A binder for this site on the transglycosylase SLT domain-containing protein from leotiomyceta had to fit a largely polar surface. Loops rich in threonine lay among acidic and basic side chains, with few large hydrophobic groups to bury, so many of the possible contacts competed with water. All structures and outcomes described here were computed, and no experiment tested them.

Target sequence: MGWTHYSGPASAFPPMSTWKTFEQIFNANQSEMLQTGDTHEDVGRIWNAVEAAAKEIGVEERVIFCIIMQESTGNVGIGTTTDPGGKATGGLMQAEESPAFPGKHGLSQAQISAMVTAGTKHFKGNLKQLDDKDTASTIYRALRLYNSGKINESNLSDGEKATPSYVSDIANRLQGRTNKDKGRDEL

Starting minibinder, 66 residues: MKKEEKEKVIKKLEALAKELMELEEFLWSLEDAGDDGTAISLILWSRRHYKNALKWVDKLEKEIKQ

Here is the predicted structure of the unmutated complex.
């Protein structure tokens, strides 16, 4: 399975009919999460946290999880950085004001859930900035906003001084591709 | 800082972000990078830091316009 670079407007990105289920995507990424130093318990608690956040906030589980894989590879102990406002960006979804536990593994369900909830609320805010529709187009555009705070509607791979490949990478993850596929080559 | 000093700092931050983006790109070019925990950790580290450097650029640019 190859890694494809997508670019252009949201309509040039893969339709939702190509997306795998949350379970399929989660299972495909399990070994990579463990390689970050997560325990098996951490990985299971990520599943529970994604399910809970999806239900409580109204974002699809697979979208939440692909953001987690993009931002941290599921590393519950991922490091933080302090932005210009003095606020840490960290946690599984690298969200502003998220709790974070740098260098730590074997976290509680509450600690992991707090990181996932924080990031999911920010992403839901990005969906609401647009139209909050459960469509591939709105989700891809919200992903651009989540990463960069701005959108070039004609090219979602325009990074707006953030990560140019962010939306394209997540489109690959939604189709069931993993970091192993990216590291071997795109197509 | 004066306007001119902020402009110099912006150029340095942009250069740093470029080097970190290139580091991420290089790490992805390594055989089996997706299976190497150290490579993945460095990729994530590089991405976080160039993202933060660019946030500082944006903040400084806004201050210059005020």
């Amino acid at each position: 399975m190859g890694w494809t670079h997508y670019s252009g407007p949201a309509s040039a990105f893969p339709p939702m009919s190509t997306w795998k289920t949350f379970e399929q995507i989660f299972n495909a990424n399990q070994s990579e999460m463990l390689q970050t130093g997560d325990t098996h318990e951490d990985v299971g608690r990520i599943w529970n946290a994604v399910e809970a956040a999806a239900k409580e906030i109204g974002v699809e589980e697979r979208v939440i999880f692909c953001i987690i894989m993009q931002e941290s590879t599921g590393n519950v102990g991922i490091g933080t950085t302090t932005d210009p406002g003095g606020k840490a960006t960290g946690g599984l979804m690298q969200a502003e004001e998220s709790p974070a536990f740098p260098g730590k593994h074997g976290l509680s369900q509450a600690q992991i859930s707090a990181m996932v909830t924080a990031g999911t609320k920010h992403f839901k805010g990005n969906l609401k900035q647009l139209d909050d529709k459960d469509t591939a187009s709105t989700i891809y555009r919200a992903l651009r906003l989540y990463n960069s705070g701005k959108i070039n509607e004609s090219n979602l791979s325009d990074g707006e001084k953030a990560t140019p490949s962010y939306v394209s990478d997540i489109a690959n993850r939604l189709q069931g591709r993993t970091n192993k596929d990216k590291g071997r080559d795109e197509l | 800082m004066k306007k001119e000093e902020k402009e110099k700092v912006i150029k340095k931050l942009e250069a740093l972000a470029k080097e970190l983006m290139e580091l991420e790109e290089f790490l992805w070019s390594l055989e089996d990078a997706g299976d190497d925990g150290t490579a993945i950790s460095l990729i994530l580290w590089s991405r976080r830091h160039y993202k933060n450097a660019l946030k500082w650029v944006d903040k400084l640019e806004k201050e210059i316009k005020q």

The binder had two helices joined by a loop. Its second helix supplied most of the contacts, reaching from target T73 to P84 and K161, while the first helix and the loop met the target helix around N179 and K180. Each variant was made from, and compared with, the best design up to that point, called the reference.

The first variant shortened two side chains on the second helix, through I40V and E61D. Binder I40 had rested against target T73 and N179, and E61 had formed a salt bridge with target K161. The variant ranked worse, and its position on the target could not be modelled reliably. Both mutations kept the chemical class of the residue, so lost reach was a plausible cause, though either could have been responsible.

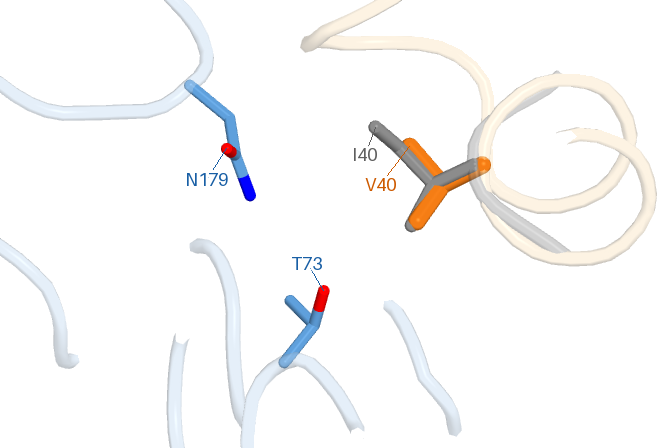
I40V overlaid on the reference pose near target T73 and N179, with the old side chain in gray, the new one in orange and target residues in blue. These views use one predicted model apiece and draw its polar contacts as dashes; the text follows the consensus of the predictions, so the two can differ.

A33M in the loop was paired with Y50K on the second helix. Binder A33 had only grazed target G183, and Y50 had made marginal contact with target A162 and T163. This variant was expected to be a stronger binder and became the reference. M33 lay against target G183, K50 hydrogen-bonded to the backbone of target E160 and A162, and binder D58 gained a salt bridge with target K161. This comparison alone could not divide the credit between the mutations.

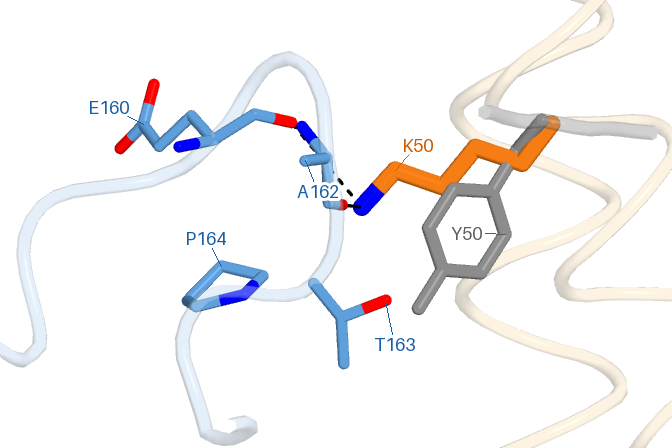
Y50K beside target E160, A162, T163 and P164.

Two leucines came in with E31L and W56L. Binder E31, in the loop, had no consistent partner, whereas W56 had leaned on target P84. The pair ranked far worse and gave no trustworthy model of the complex. Aromatic rings often stack well on proline, so losing the tryptophan was a reasonable suspect, but removing a charge from the loop may also have mattered.

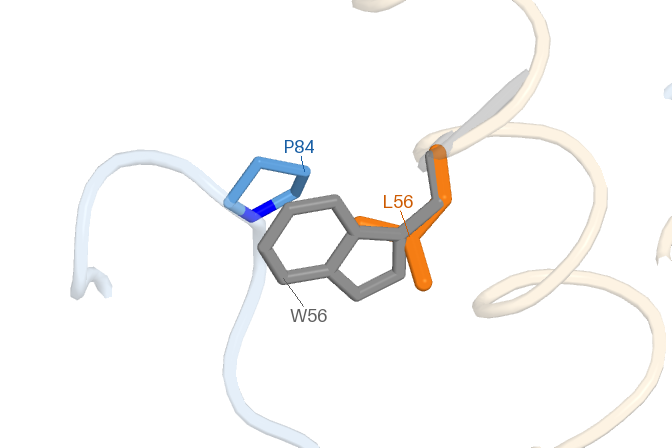
W56L overlaid on the reference pose beside target P84.

The mutations W28Y and R47T altered both helices. Binder W28 had contacted target N179 and K182. R47 had hydrogen-bonded to the backbone of target Q70 and paired with target D169, despite the nearby positive charges of target R173 and K182. A far weaker binder was expected, with no dependable placement. Threonine probably could not span the distance that arginine did, and tyrosine offered less surface than tryptophan, but their effects were not separated.

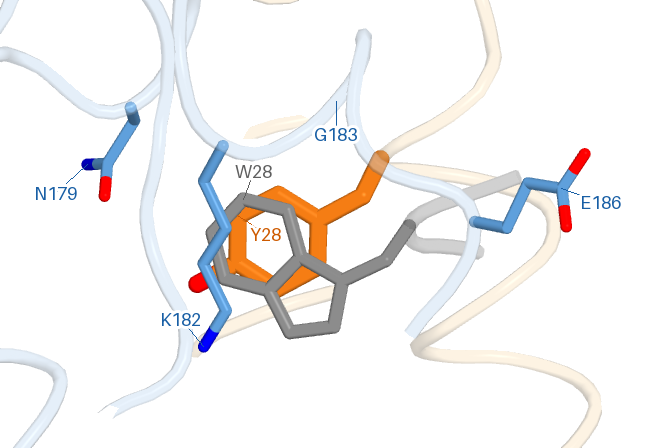
W28Y with target N179, K182, G183 and E186.

H49K and N52Q changed two binder residues that touched target T81, with N52 also hydrogen-bonding to the backbone of target T82. The result ranked worse. Q52 kept the hydrogen bond, but neither new side chain held on to T81, and K49 found no regular partner. Binder K55 gained contact with target D83, which apparently did not make up for the looser fit around the threonine.

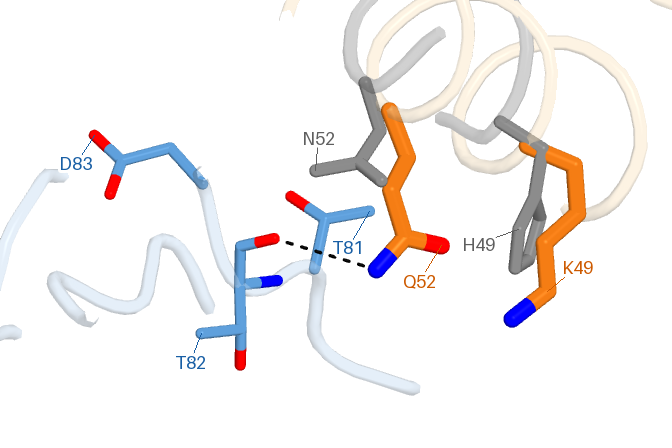
N52Q and H49K along target T81, T82 and D83.

R47F, made alone, replaced the arginine that reached target D169 and the Q70 backbone. It ranked far worse, and the binding arrangement became uncertain. Phenylalanine could provide bulk but neither a salt bridge nor a side-chain hydrogen bond. Taken with the variant containing R47T, this suggested that the polar interactions outweighed any repulsion from the target's neighbouring positive charges.

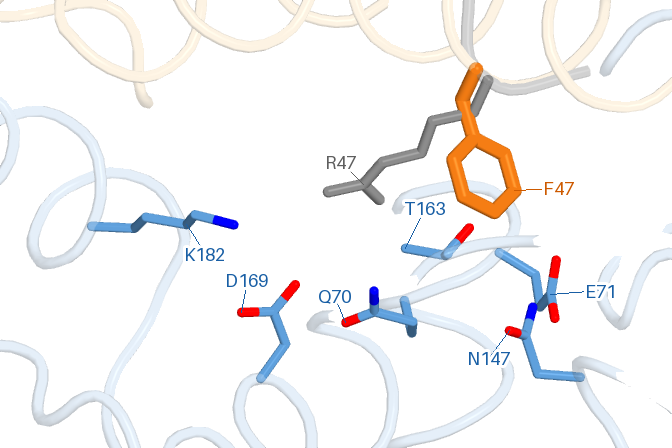
R47F overlaid on the reference pose among target Q70, E71, N147, T163, D169 and K182.

Next came L30F with E61P. Binder L30 had brushed target G183 from the loop, and E61 had paired with target K161. The variant was expected to bind far more weakly and could not be placed with confidence. Proline removed a charge and may have distorted the end of the second helix, although the bulkier loop residue could have contributed too.

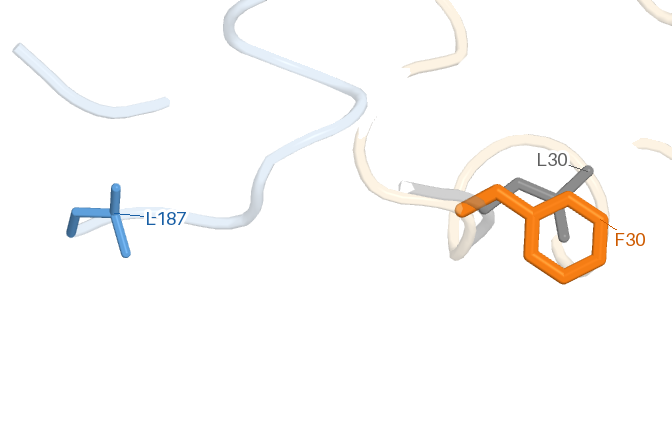
L30F near target L187.

K50Y restored the original tyrosine in place of the lysine that bonded to the backbone of target E160 and A162. The reversion ranked better and was carried forward. Y50 now lay against target T163 and hydrogen-bonded to it, while binder W28 regained contact with target G183. The new reference differed from the start only by A33M, which pointed to methionine as the source of the earlier gain. In this background, a ring with a hydroxyl apparently suited the target loop better than a flexible lysine.

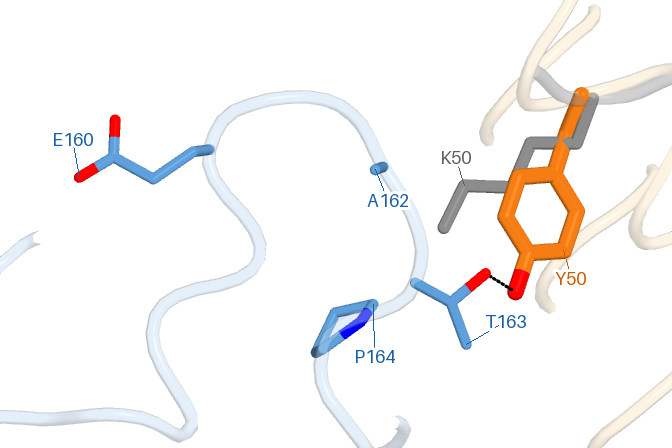
K50Y beside target E160, A162, T163 and P164.

K55E reversed the charge of a binder lysine that lay along target D83 and P84 and formed a salt bridge with the aspartate. Expected binding was far weaker, and no reliable complex emerged. The likely reason was that a carboxylate beside target D83 turned attraction into repulsion.

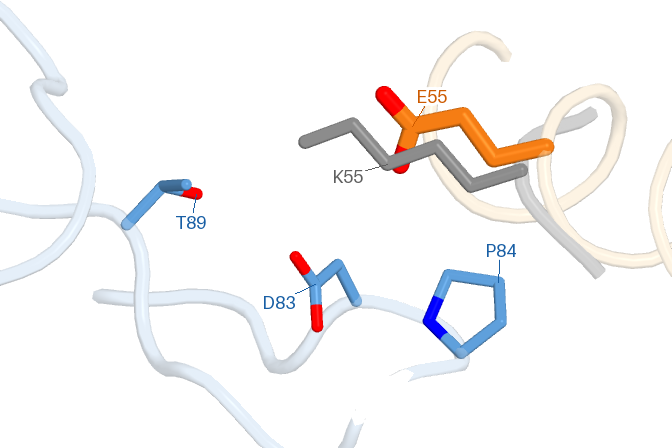
K55E with target D83, P84 and T89.

Two tryptophans were replaced in W28D and W56Y. Binder W28 had covered target N179, K182 and G183, and W56 had met target P84. This combination ranked far worse, leaving the binder's position unresolved. Aspartate could hardly reproduce a broad ring lying on a helix, which made it the more obvious suspect, but the milder change to tyrosine was not tested separately.

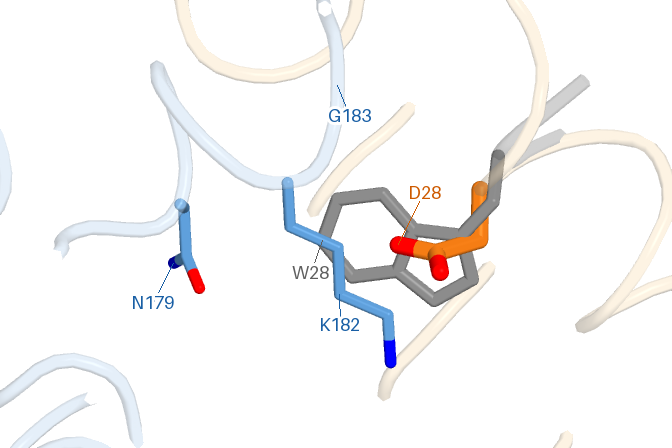
W28D overlaid on the reference pose at target N179, K182 and G183.

In R48E, glutamate replaced a second-helix arginine that had contacted target G79 and Q94. The variant was expected to be a far weaker binder and lacked a convincing bound structure. R48 had made no salt bridge, so a broken ion pair was not the explanation. Its length may have mattered as much as its charge.

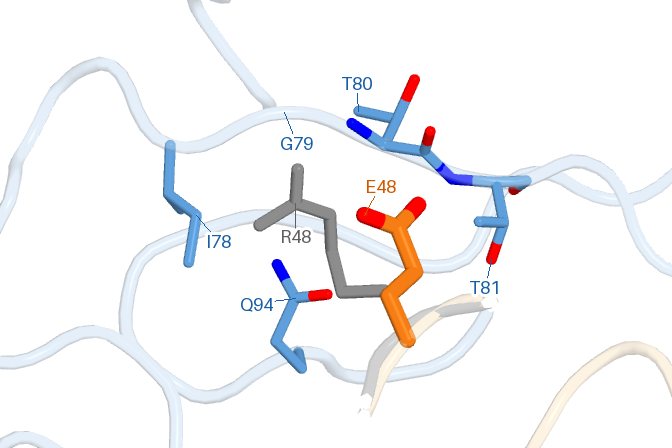
R48E overlaid on the reference pose near target I78, G79, T80, T81 and Q94.

G34A was combined with H49T. Binder G34, in the loop, had skimmed target E32, N179, K180 and G183, and H49 had only lightly touched target T81. The combination ranked far worse. A34 pressed against target N179 and K180, T49 had no lasting contact, and binder L44 and R48 picked up target I78 and T81, respectively. However, binder W28 lost target G183, D35 lost its packing against target K180, and I40 lost target N179. The added methyl may have wedged the loop away from the target helix, though H49T could not be excluded as a cause.

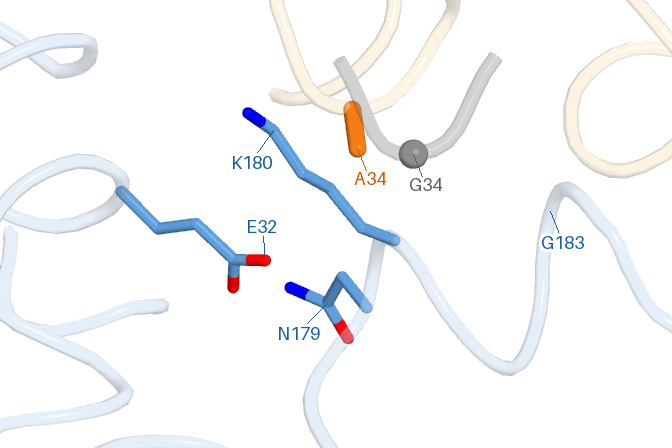
G34A among target E32, N179, K180 and G183.

D35W and N52R introduced two larger side chains. Binder D35 had touched target K180 and made a backbone hydrogen bond to target Q35, while N52 had engaged target T81 and the T82 backbone. Far weaker binding was expected, and the model was too uncertain to show new contacts. Crowding at either position was possible, as was a cost for losing the negative charge near target K180.

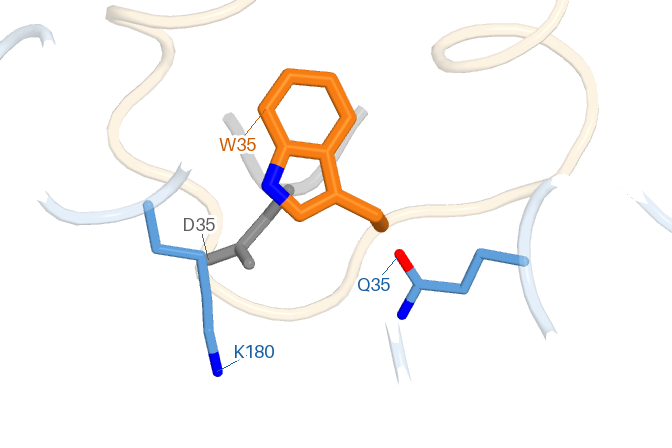
Binder mutation D35W beside target Q35 and K180.

K51F put an aromatic ring where a binder lysine had formed a salt bridge with target E71 and touched target A162. It ranked far worse, with no well-defined placement. Phenylalanine probably fitted poorly here because it offered the target glutamate no polar partner and was less able to bend into the available space.

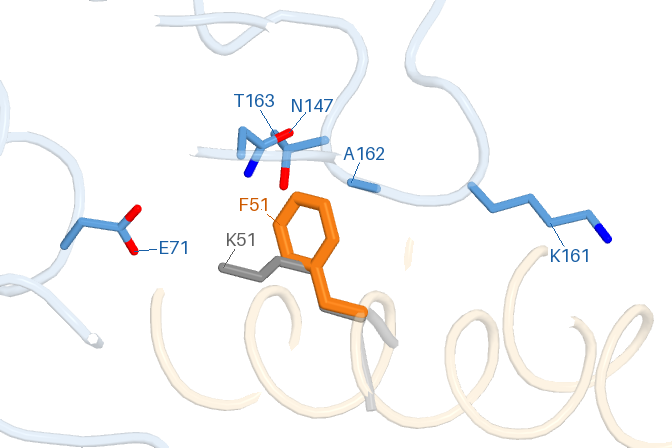
K51F overlaid on the reference pose near target E71, N147, K161, A162 and T163.

D35E and L54F enlarged one residue in the loop and one on the second helix. Binder D35 had contacted target Q35 and K180, and L54 had rested on target K161. The variant was expected to be a stronger binder, and both mutations passed into the reference. E35 and F54 kept the same partners, binder M21 gained contact with target P164, and R47 no longer sat close to target R173. The ring may have covered the hydrocarbon stem of target K161 more fully, or the binder may have settled slightly differently. Neither mutation was isolated.

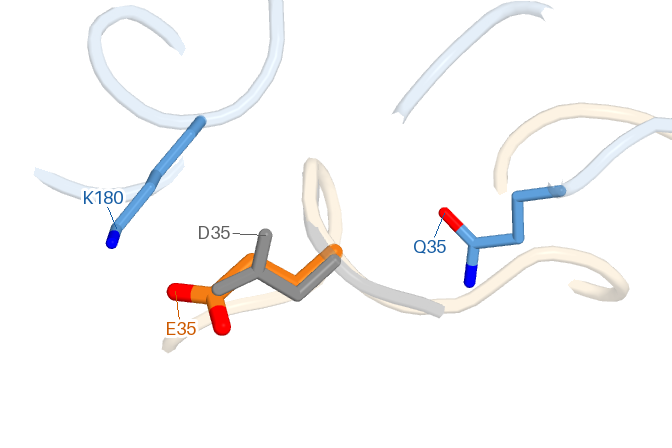
Binder mutation D35E beside target Q35 and K180.

The reversion M33A accompanied N52E. By then binder M33 had no persistent target contact, while N52 still engaged target T81 and T82. This variant ranked far worse. A33 also lacked a partner and E52 kept the asparagine's contacts, but binder R48 lost target Q94, H49 lost target T81, and Y50 lost its hydrogen bond to target T163. Contacts at the mutated positions did not explain the drop. Methionine may have supported the loop indirectly, or the new charge may have been unfavorable near target D83.

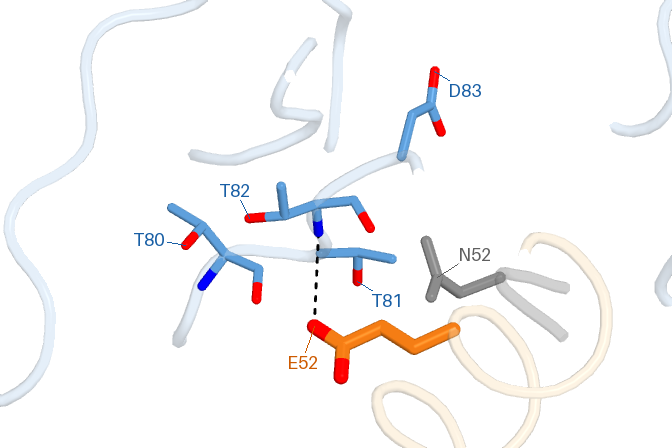
N52E along target T80, T81, T82 and D83.

K55L removed the charge from a binder lysine that, in this reference, lay against target P84. A weaker binder was expected. L55 preserved the proline contact, binder E35 gained a salt bridge with target K180, and R47 again approached target R173. The penalty was milder than for K55E, consistent with a preference for positive charge near target D83 even without a steady salt bridge.

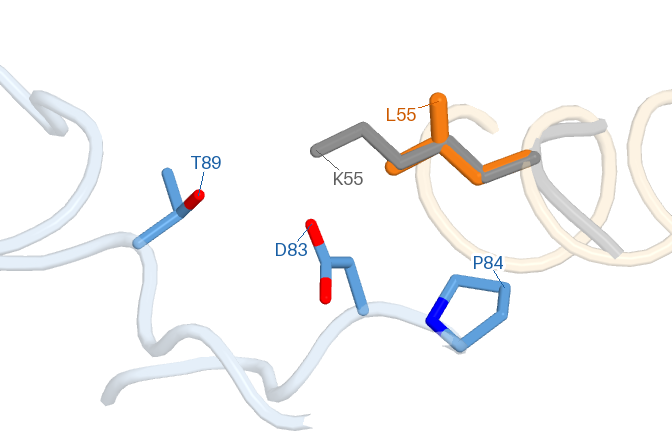
K55L with target D83, P84 and T89.

K18Q changed a first-helix residue that had no regular contact with the target. The ranking was essentially unchanged, so the reference was retained. Q18 likewise stayed out of the interface, where exchanging one polar side chain for another probably mattered little.

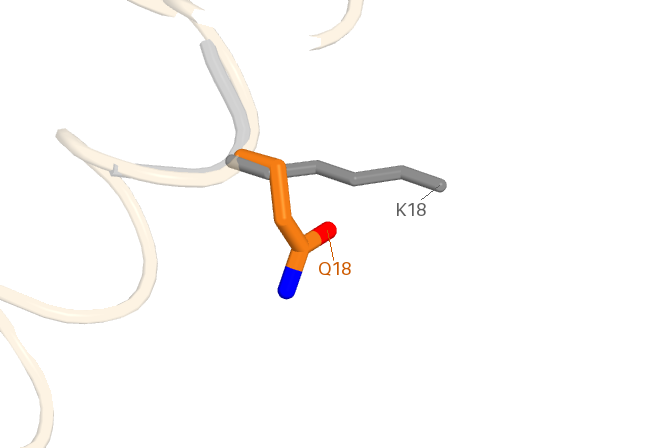
K18Q, with no target residue close enough to be drawn.

The best design overall carried A33M, D35E and L54F. It ranked far better than the starting design, and its interface was predicted with confidence.

Final sequence: MKKEEKEKVIKKLEALAKELMELEEFLWSLEDMGEDGTAISLILWSRRHYKNAFKWVDKLEKEIKQ

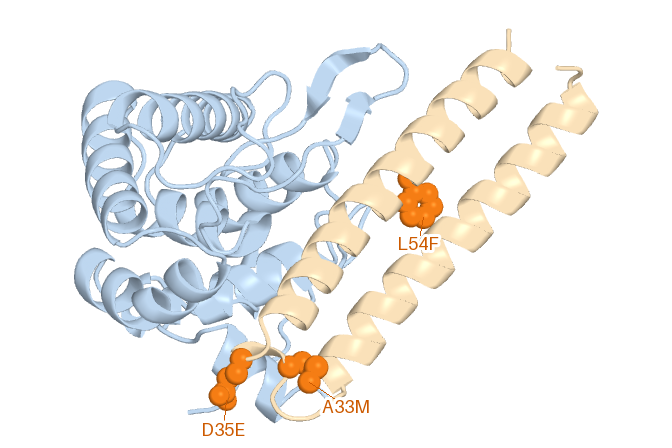
The whole final complex, with the target in pale blue, the binder in pale orange and the side chains that differ from the start as orange spheres.

The predictions favored long, positively charged side chains along the binder's second helix, and single mutations gave the clearest evidence for them. These were R47 toward target D169 and the Q70 backbone, R48 against target G79 and Q94, K51 near target E71 and A162, and K55 beside target D83 and P84. They also favored Y50 over lysine at target T163, and M33 over alanine in the loop, although the methionine's role was not explained by a lasting contact.

Evidence from paired mutations was less direct. It supported broad aromatic rings, with W28 on the target helix from N179 to G183, F54 on target K161 and W56 on target P84. It also supported glutamates at binder positions 35 and 61, near target K180 and K161, along with I40 against target T73 and N179, and H49 and N52 at target T81. The predictions argued against acids at binder positions 48 and 55, against trading the charges at 47, 51 or 55 for hydrophobic groups and, more tentatively, against adding a side chain at G34 or a proline in the second helix.